Tuning a minibinder against a THUMP domain

The target was the THUMP domain of ribosomal RNA large subunit methyltransferase K/L from Psychromonas ingrahamii. The site spanned several beta strands and their neighboring loops and helices, a surface where arginines and lysines sit among aromatic rings.

Target sequence: QGYKVCLWSRFASRVLLKLSEFKVLDSMDLYLGCSNIPWETHFDVDKTFSIDFSGTNDEIRNTQFGALKIKDAIVDRFRKHFDERPNVQKRDADIRFNGRLWKDKATIYLDL

The starting binder, 64 residues in three helices: SREEQAEAIFEQAMNIKMLAKSTDDPEEKQMYKNMFQAIIQMAKEEGFKESFIEMLRMEYAQIQ

Predicted starting complex, target first:
């Protein structure tokens, strides 16, 4: 009972905002799908960000590689629009994103 | 369906992974790790594919 109530309460206070959901077979699909997200509406270039990525499929077999592709899409979009890039920070980043890959579906969340 | 059930298990496990990685309290982290292992065991008992079980194990291993 205590564990169930405690876990549910932590989830209730943790808000994940779905930013996008798109089909992904390979890493290029992940990059391109993420490139369409208006990251700059969610945080300013002077902020730090982090990405946690979970899940694999036949073409994307490494979660660190998935996280790298999302980071590349963010950085490239900021450089294209502002000629600057935000810095990655693994701990205590200003803004946190969570990516999940299930089969051929990627879902990108903002961790509020 | 079986596929929908697997996706639901995946989402639950990833939520637990996220909570485990968010805490610096070793007792709380171990509680979430135990919960993740219970999900893996339940998936094994329910007869989900070994490839799915192995994927969950790989995600579990990322919880330090």
């Amino acid at each position: 009972q205590g564990y169930k109530v405690c876990l549910w309460s932590r989830f209730a206070s943790r808000v994940l905002l779905k930013l996008s959901e798109f089909k992904v077979l390979d890493s290029m699909d992940l990059y391109l799908g993420c490139s369409n997200i208006p990251w700059e509406t969610h945080f300013d270039v002077d902020k730090t960000f982090s990405i946690d990525f979970s899940g694999t499929n036949d073409e994307i077999r490494n979660t660190q590689f998935g996280a790298l592709k999302i980071k590349d899409a963010i950085v490239d979009r900021f450089r294209k629009h502002f000629d600057e890039r935000p810095n990655v920070q693994k701990r205590d980043a200003d803004i946190r994103f969570n990516g999940r890959l299930w089969k051929d579906k990627a879902t990108i969340y903002l961790d509020l | 369906s079986r596929e929908e059930q697997a996706e639901a298990i995946f989402e639950q496990a990833m939520n637990i992974k996220m909570l485990a990685k968010s805490t610096d309290d070793p007792e709380e982290k171990q509680m979430y790790k135990n919960m993740f292992q219970a999900i893996i065991q339940m998936a094994k008992e329910e007869g989900f594919k070994e490839s799915f079980i192995e994927m969950l194990r790989m995600e579990y291993a990322q919880i330090q």

The structures were computed, not measured, and every verdict on binding is a prediction drawn from a modeled interface.

At the start, the binder's first helix supplied most of the interface. Its A6, E7 and F10 gathered around target W102, while its E11, M14 and N15 met target R100. Each mutant was made from the best design so far and compared with it.

The first mutant paired N15D in helix 1 with Y60L in helix 3. It was expected to enhance affinity, and both swaps were kept. Binder N15 had rested against target F11 and hydrogen-bonded to target R100, whereas aspartate formed a salt bridge with that arginine. Position 60 had no stable contact either way, so the new charge pair is the likelier explanation, though it was not tested alone.

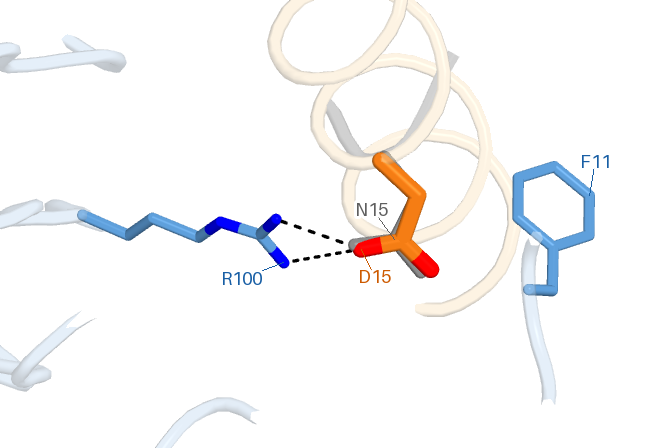
N15D beside target F11 and R100, with the old side chain in gray, the new one in orange and target residues in blue. Dashes in these pictures mark polar contacts in a single prediction; some don't hold up in repeat predictions, and the text doesn't count them.

Next came E11L, D15I and M58D, which together were expected to reduce affinity sharply. Binder E11 and D15 had both formed salt bridges with target R100, while M58 had no lasting partner. The mutant could not be placed reliably on the target, perhaps because the arginine had lost its acidic partners.

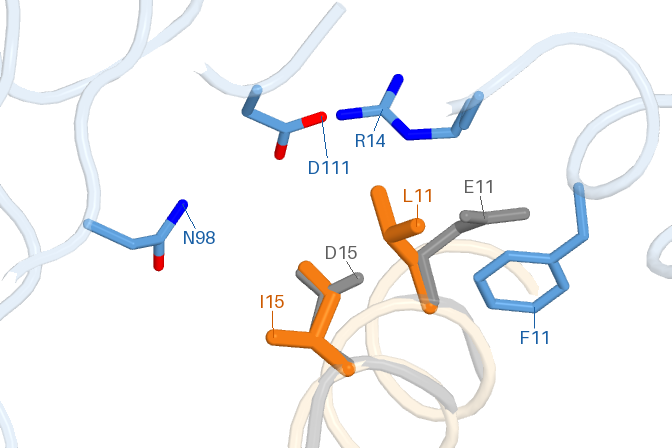
E11L and D15I with target F11, R14, N98 and D111, the old binder overlaid on the new pose.

Combining E7K, E11M and M35Q was also expected to reduce affinity greatly, and no convincing complex emerged. Binder E7 had lain against target W102 and paired with target K105, so a lysine there might be repelled. However, the swaps also removed an acid facing target R100 and a helix 2 methionine touching target L7.

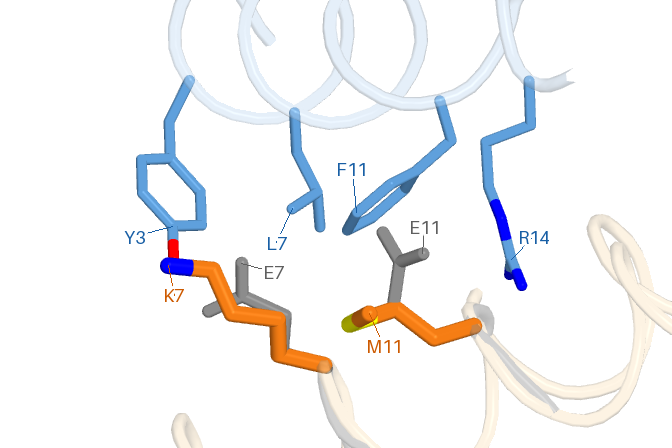
E7K and E11M with target Y3, L7, F11 and R14, the old binder overlaid on the new pose.

With D24E in a loop and E59Y in helix 3, affinity was expected to fall. Binder D24 had made a salt bridge with target R91, but the longer glutamate sat near the like charge of target D92. The tyrosine preserved contacts with target S54 and the G55 backbone and added packing against target T63, while binder Q62 lost its hydrogen bond to that threonine. Either swap could have been costly.

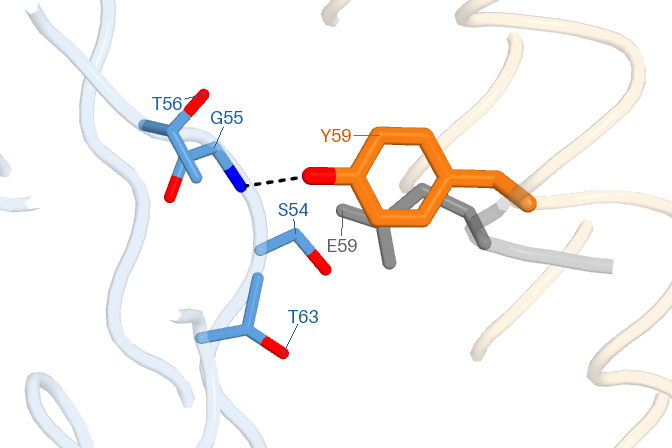
E59Y with target S54, G55, T56 and T63.

A mutant carrying E11M and D25N was expected to enhance affinity and became the best design so far. Binder position 11 traded its salt bridge with target R100 for packing and a backbone hydrogen bond to the same residue. Arginine has a nonpolar stem, and with binder D15 already answering the charge, methionine may have been the more useful neighbor. Binder E3 also regained its salt bridge with target K103, while loop position 25 stayed out of steady contact.

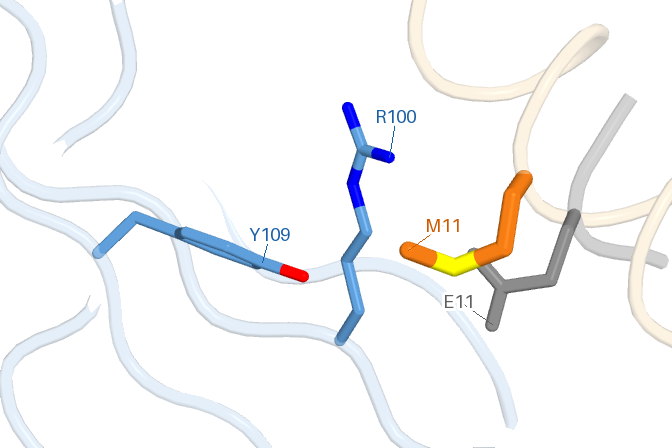
E11M with target R100 and Y109.

The helix 1 swaps M18I and S22G were expected to reduce affinity. Isoleucine still touched target R14 and L16 and also reached N98, while glycine gave up a faint contact with target R14. Elsewhere, binder E3 lost its salt bridge and binder M11 its backbone hydrogen bond. Both new residues favor helices less than those they replaced, which may have contributed.

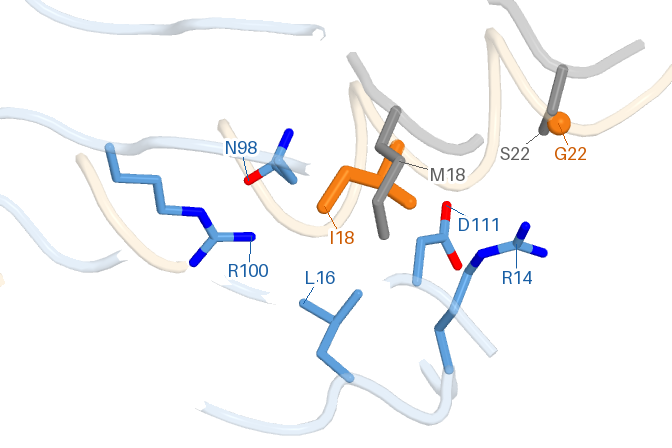
M18I and S22G with target R14, L16, N98, R100 and D111.

M18A, M35Q and Q62E followed, and this set was expected to enhance affinity, so it was carried forward. Alanine gave up packing against target R14 and L16 and only grazed N98. Binder position 35, by then resting on target W8, was left brushing target F11. In helix 3, E62 kept the hydrogen bond to target T63 and added packing, and binder M14 gained a backbone hydrogen bond to target R100. Less bulk may have let helix 1 settle better, but no single swap can take the credit.

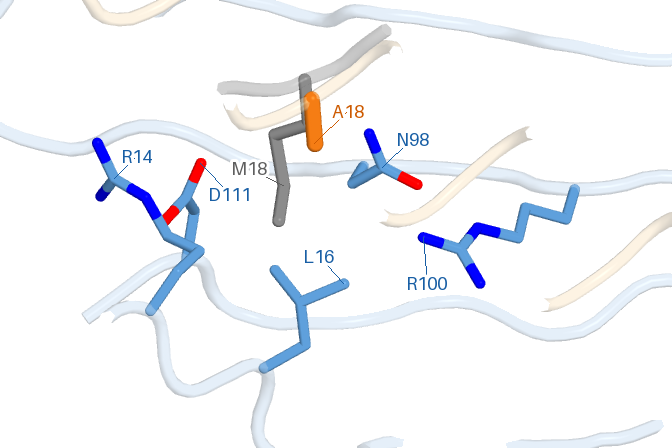
M18A with target R14, L16, N98, R100 and D111.

For M11N with L19M, predicted affinity was essentially unchanged, and the swaps were not kept. Asparagine hydrogen-bonded to target R100 in place of methionine's packing, and binder M19 touched target R14 but no longer F11. New packing by binder I9 and F10 may have offset the loss of M14's backbone hydrogen bond and D24's salt bridge.

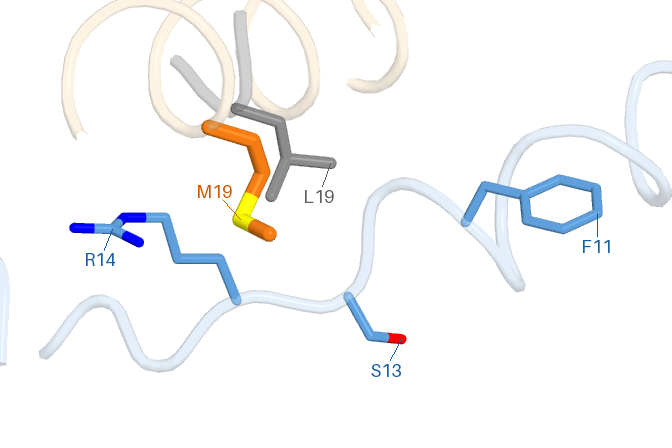
L19M with target F11, S13 and R14.

Q12V together with E59S was expected to reduce affinity. Binder Q12 had hydrogen-bonded to the backbone of target L7 and W8, which a valine side chain cannot do, and V12 instead leaned on target C6, L7 and R10. The short serine lost the hold on target S54 and G55. The binder shifted, and its salt bridges with target K103 and R91 disappeared, suggesting that the longer polar side chains had helped position it.

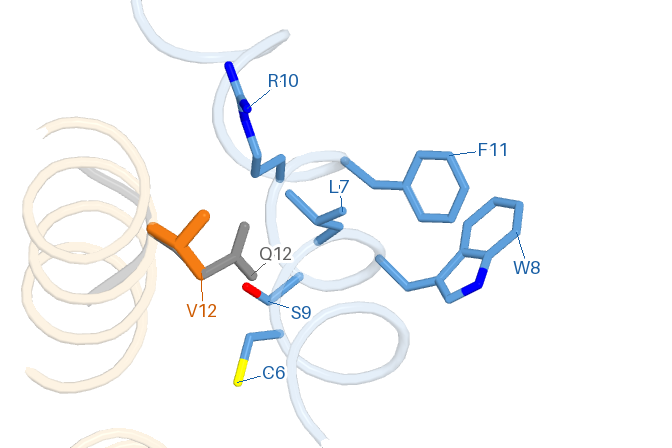
Q12V with target C6, L7, W8, S9, R10 and F11.

Introducing Q5E and E7R was expected to reduce affinity steeply, and the binder's placement became uncertain. Binder Q5 had no regular partner, so suspicion falls on E7R, which put a positive charge where an acid had paired with target K105.

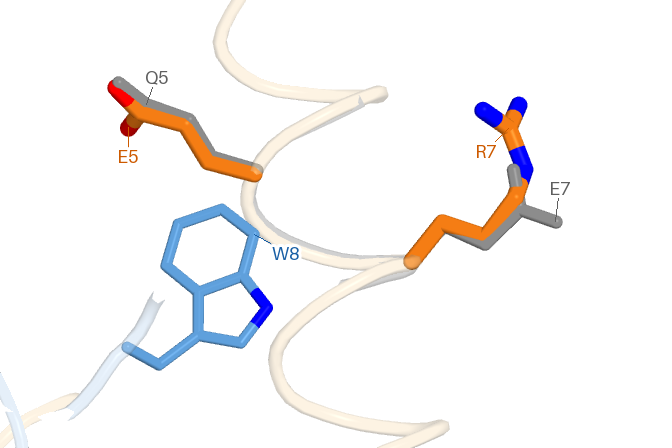
E7R and Q5E with target W8, the old binder overlaid on the new pose.

F10H plus M11H brought a large expected reduction in affinity, with no dependable binding mode. Binder F10 had nestled against target G55 and W102, and M11 against target R100. The more polar histidine probably made a poor substitute at one or both positions.

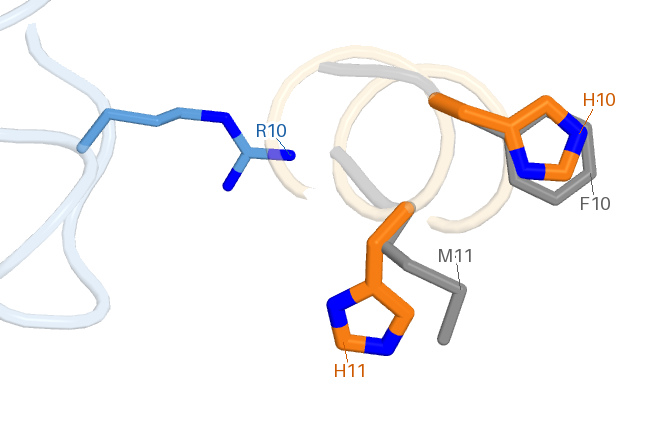
F10H and M11H with target R10, the old binder overlaid on the new pose.

The next mutant, D15E with K21H, was expected to reduce affinity greatly. Glutamate retained the salt bridge with target R100, while histidine replaced lysine's salt bridge to target D52 with a hydrogen bond and packing. Binder E3 lost its salt bridge and binder M14 its backbone hydrogen bond, although other contacts appeared. The lost charge pairs may have mattered, but the contacts do not fully explain so large a drop.

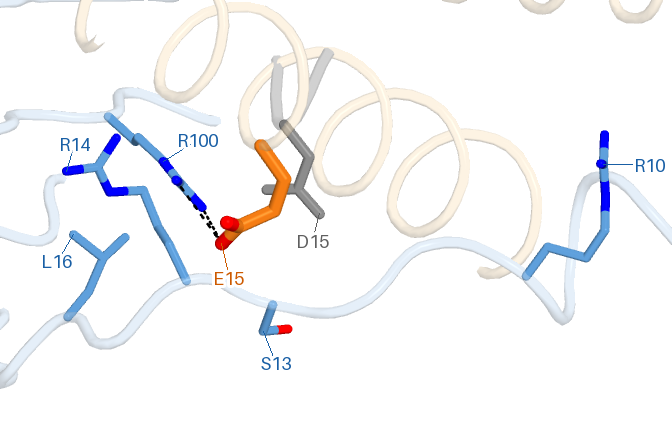
D15E with target R10, S13, R14, L16 and R100.

When E7R, M55S and E62R were combined, affinity was expected to fall sharply, and no trustworthy arrangement was found. Binder M55 had only skimmed target W102, but E7 had paired with target K105 and E62 had bonded to target T63. Turning both acids into arginines likely suited this basic surface poorly.

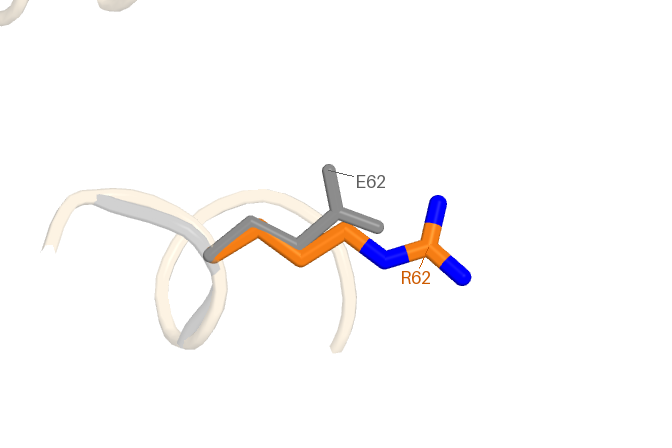
E62R, with the old binder overlaid on the new pose.

E3D, E7F and D15Y were together expected to reduce affinity by a wide margin. The original acids had formed salt bridges with target K103, K105 and R100, respectively. Shortening the first and removing the others plausibly explains why the mutant had no well-defined position on the target.

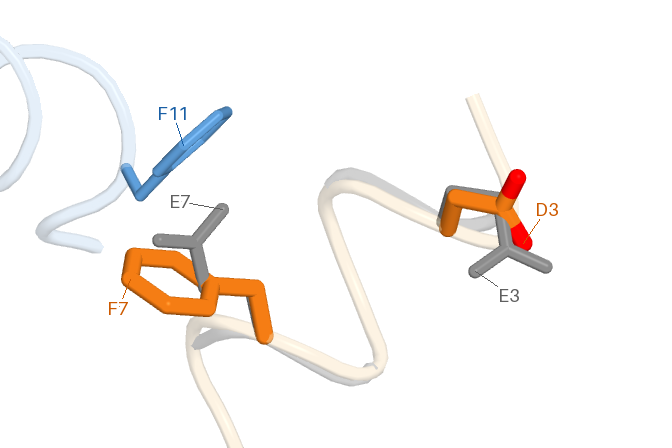
E7F and E3D with target F11, the old binder overlaid on the new pose.

For A6W with S22E, the expectation was greatly reduced affinity, and the bound geometry was unresolved. The binder's small A6 had fitted against target W102, where tryptophan may have lacked room. Binder S22 had only lightly touched target R14 and R96, though its swap cannot be ruled out.

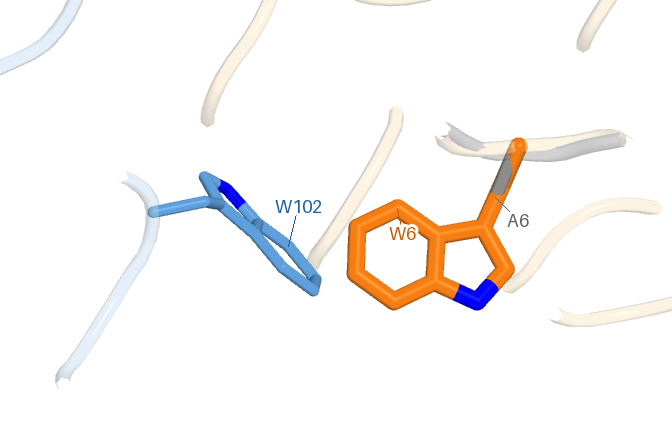
A6W with target W102, the old binder overlaid on the new pose.

A mutant with E7F, F10N and E62Y was expected to reduce affinity severely and gave no credible complex. Binder E7 and F10 had both flanked target W102, and E62 had held target T63. A ring at position 7 apparently could not make up for the ring and acids removed.

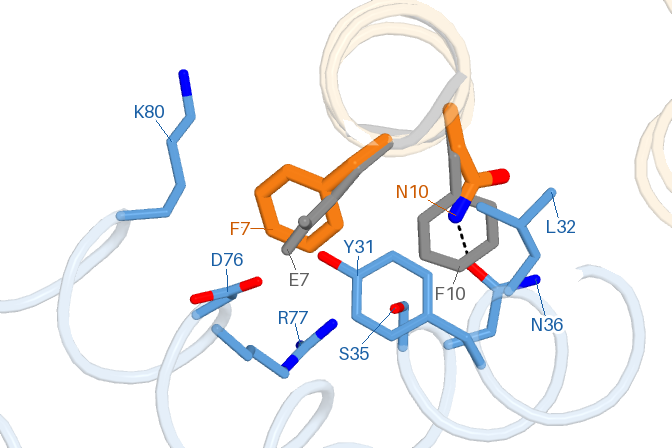
E7F and F10N with target Y31, L32, S35, N36, D76, R77 and K80, the old binder overlaid on the new pose.

F48M in a loop and M55Q in helix 3 were expected to enhance affinity slightly, and both were kept. Binder position 48 had no stable contact before or after. Position 55 went from skimming target W102 to skimming target G55 and T56, and binder Q12 gained packing against target F11. These small changes offer no clear cause.

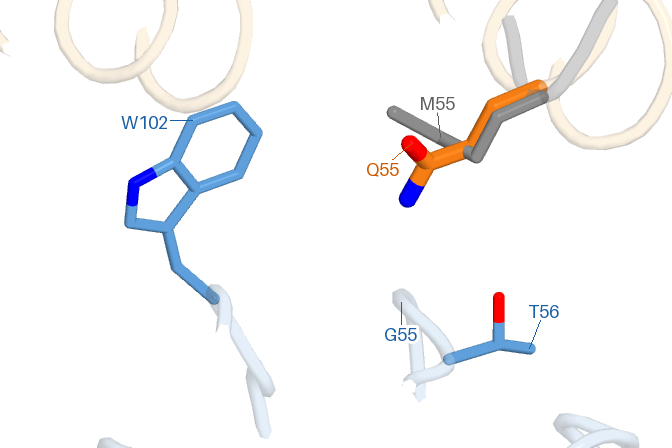
M55Q with target G55, T56 and W102.

That mutant was the best overall, carrying E11M, N15D, M18A, D25N, M35Q, F48M, M55Q, Y60L and Q62E. Its predicted affinity was far better than the starting binder's, with moderate confidence in the modeled interface.

Final sequence: SREEQAEAIFMQAMDIKALAKSTDNPEEKQMYKNQFQAIIQMAKEEGMKESFIEQLRMELAEIQ

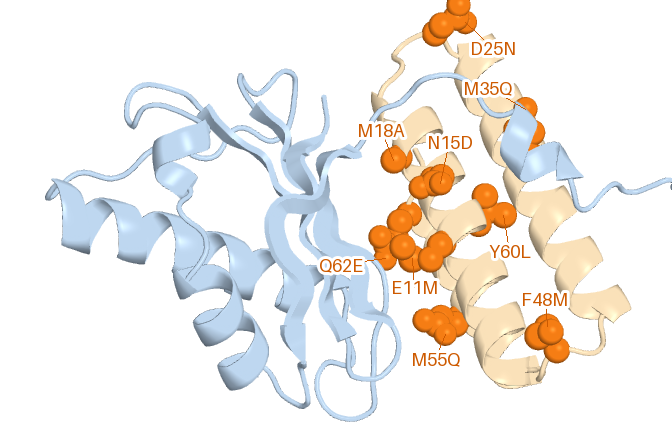
The final complex, with the target in pale blue, the binder in pale orange and side chains that differ from the start as orange spheres.

For this target, the predictions favor a binder whose first helix grips target W102 and R100. Around the tryptophan, that means a small residue at binder position 6, glutamate at 7 and phenylalanine at 10, supported by F52 from helix 3. Around the arginine, it means aspartate at binder position 15 and methionines at 14 and 11, although asparagine at 11 appeared tolerable. Farther out, the favored design pairs binder E3, K21 and D24 with target K103, D52 and R91, keeps glutamine at 12, and uses glutamates at 59 and 62 to hydrogen-bond with the target's G55 backbone and T63. Bulk at binder position 18 appeared unnecessary.

The predictions disfavor replacing binder E7 with a basic or aromatic residue, crowding position 6, making position 10 polar, or leaving target R100 without an acidic partner. Because every mutant carried several swaps, these preferences remain inferences. The most consistent is to keep binder E7, since every mutant that replaced it was expected to lose much of its affinity.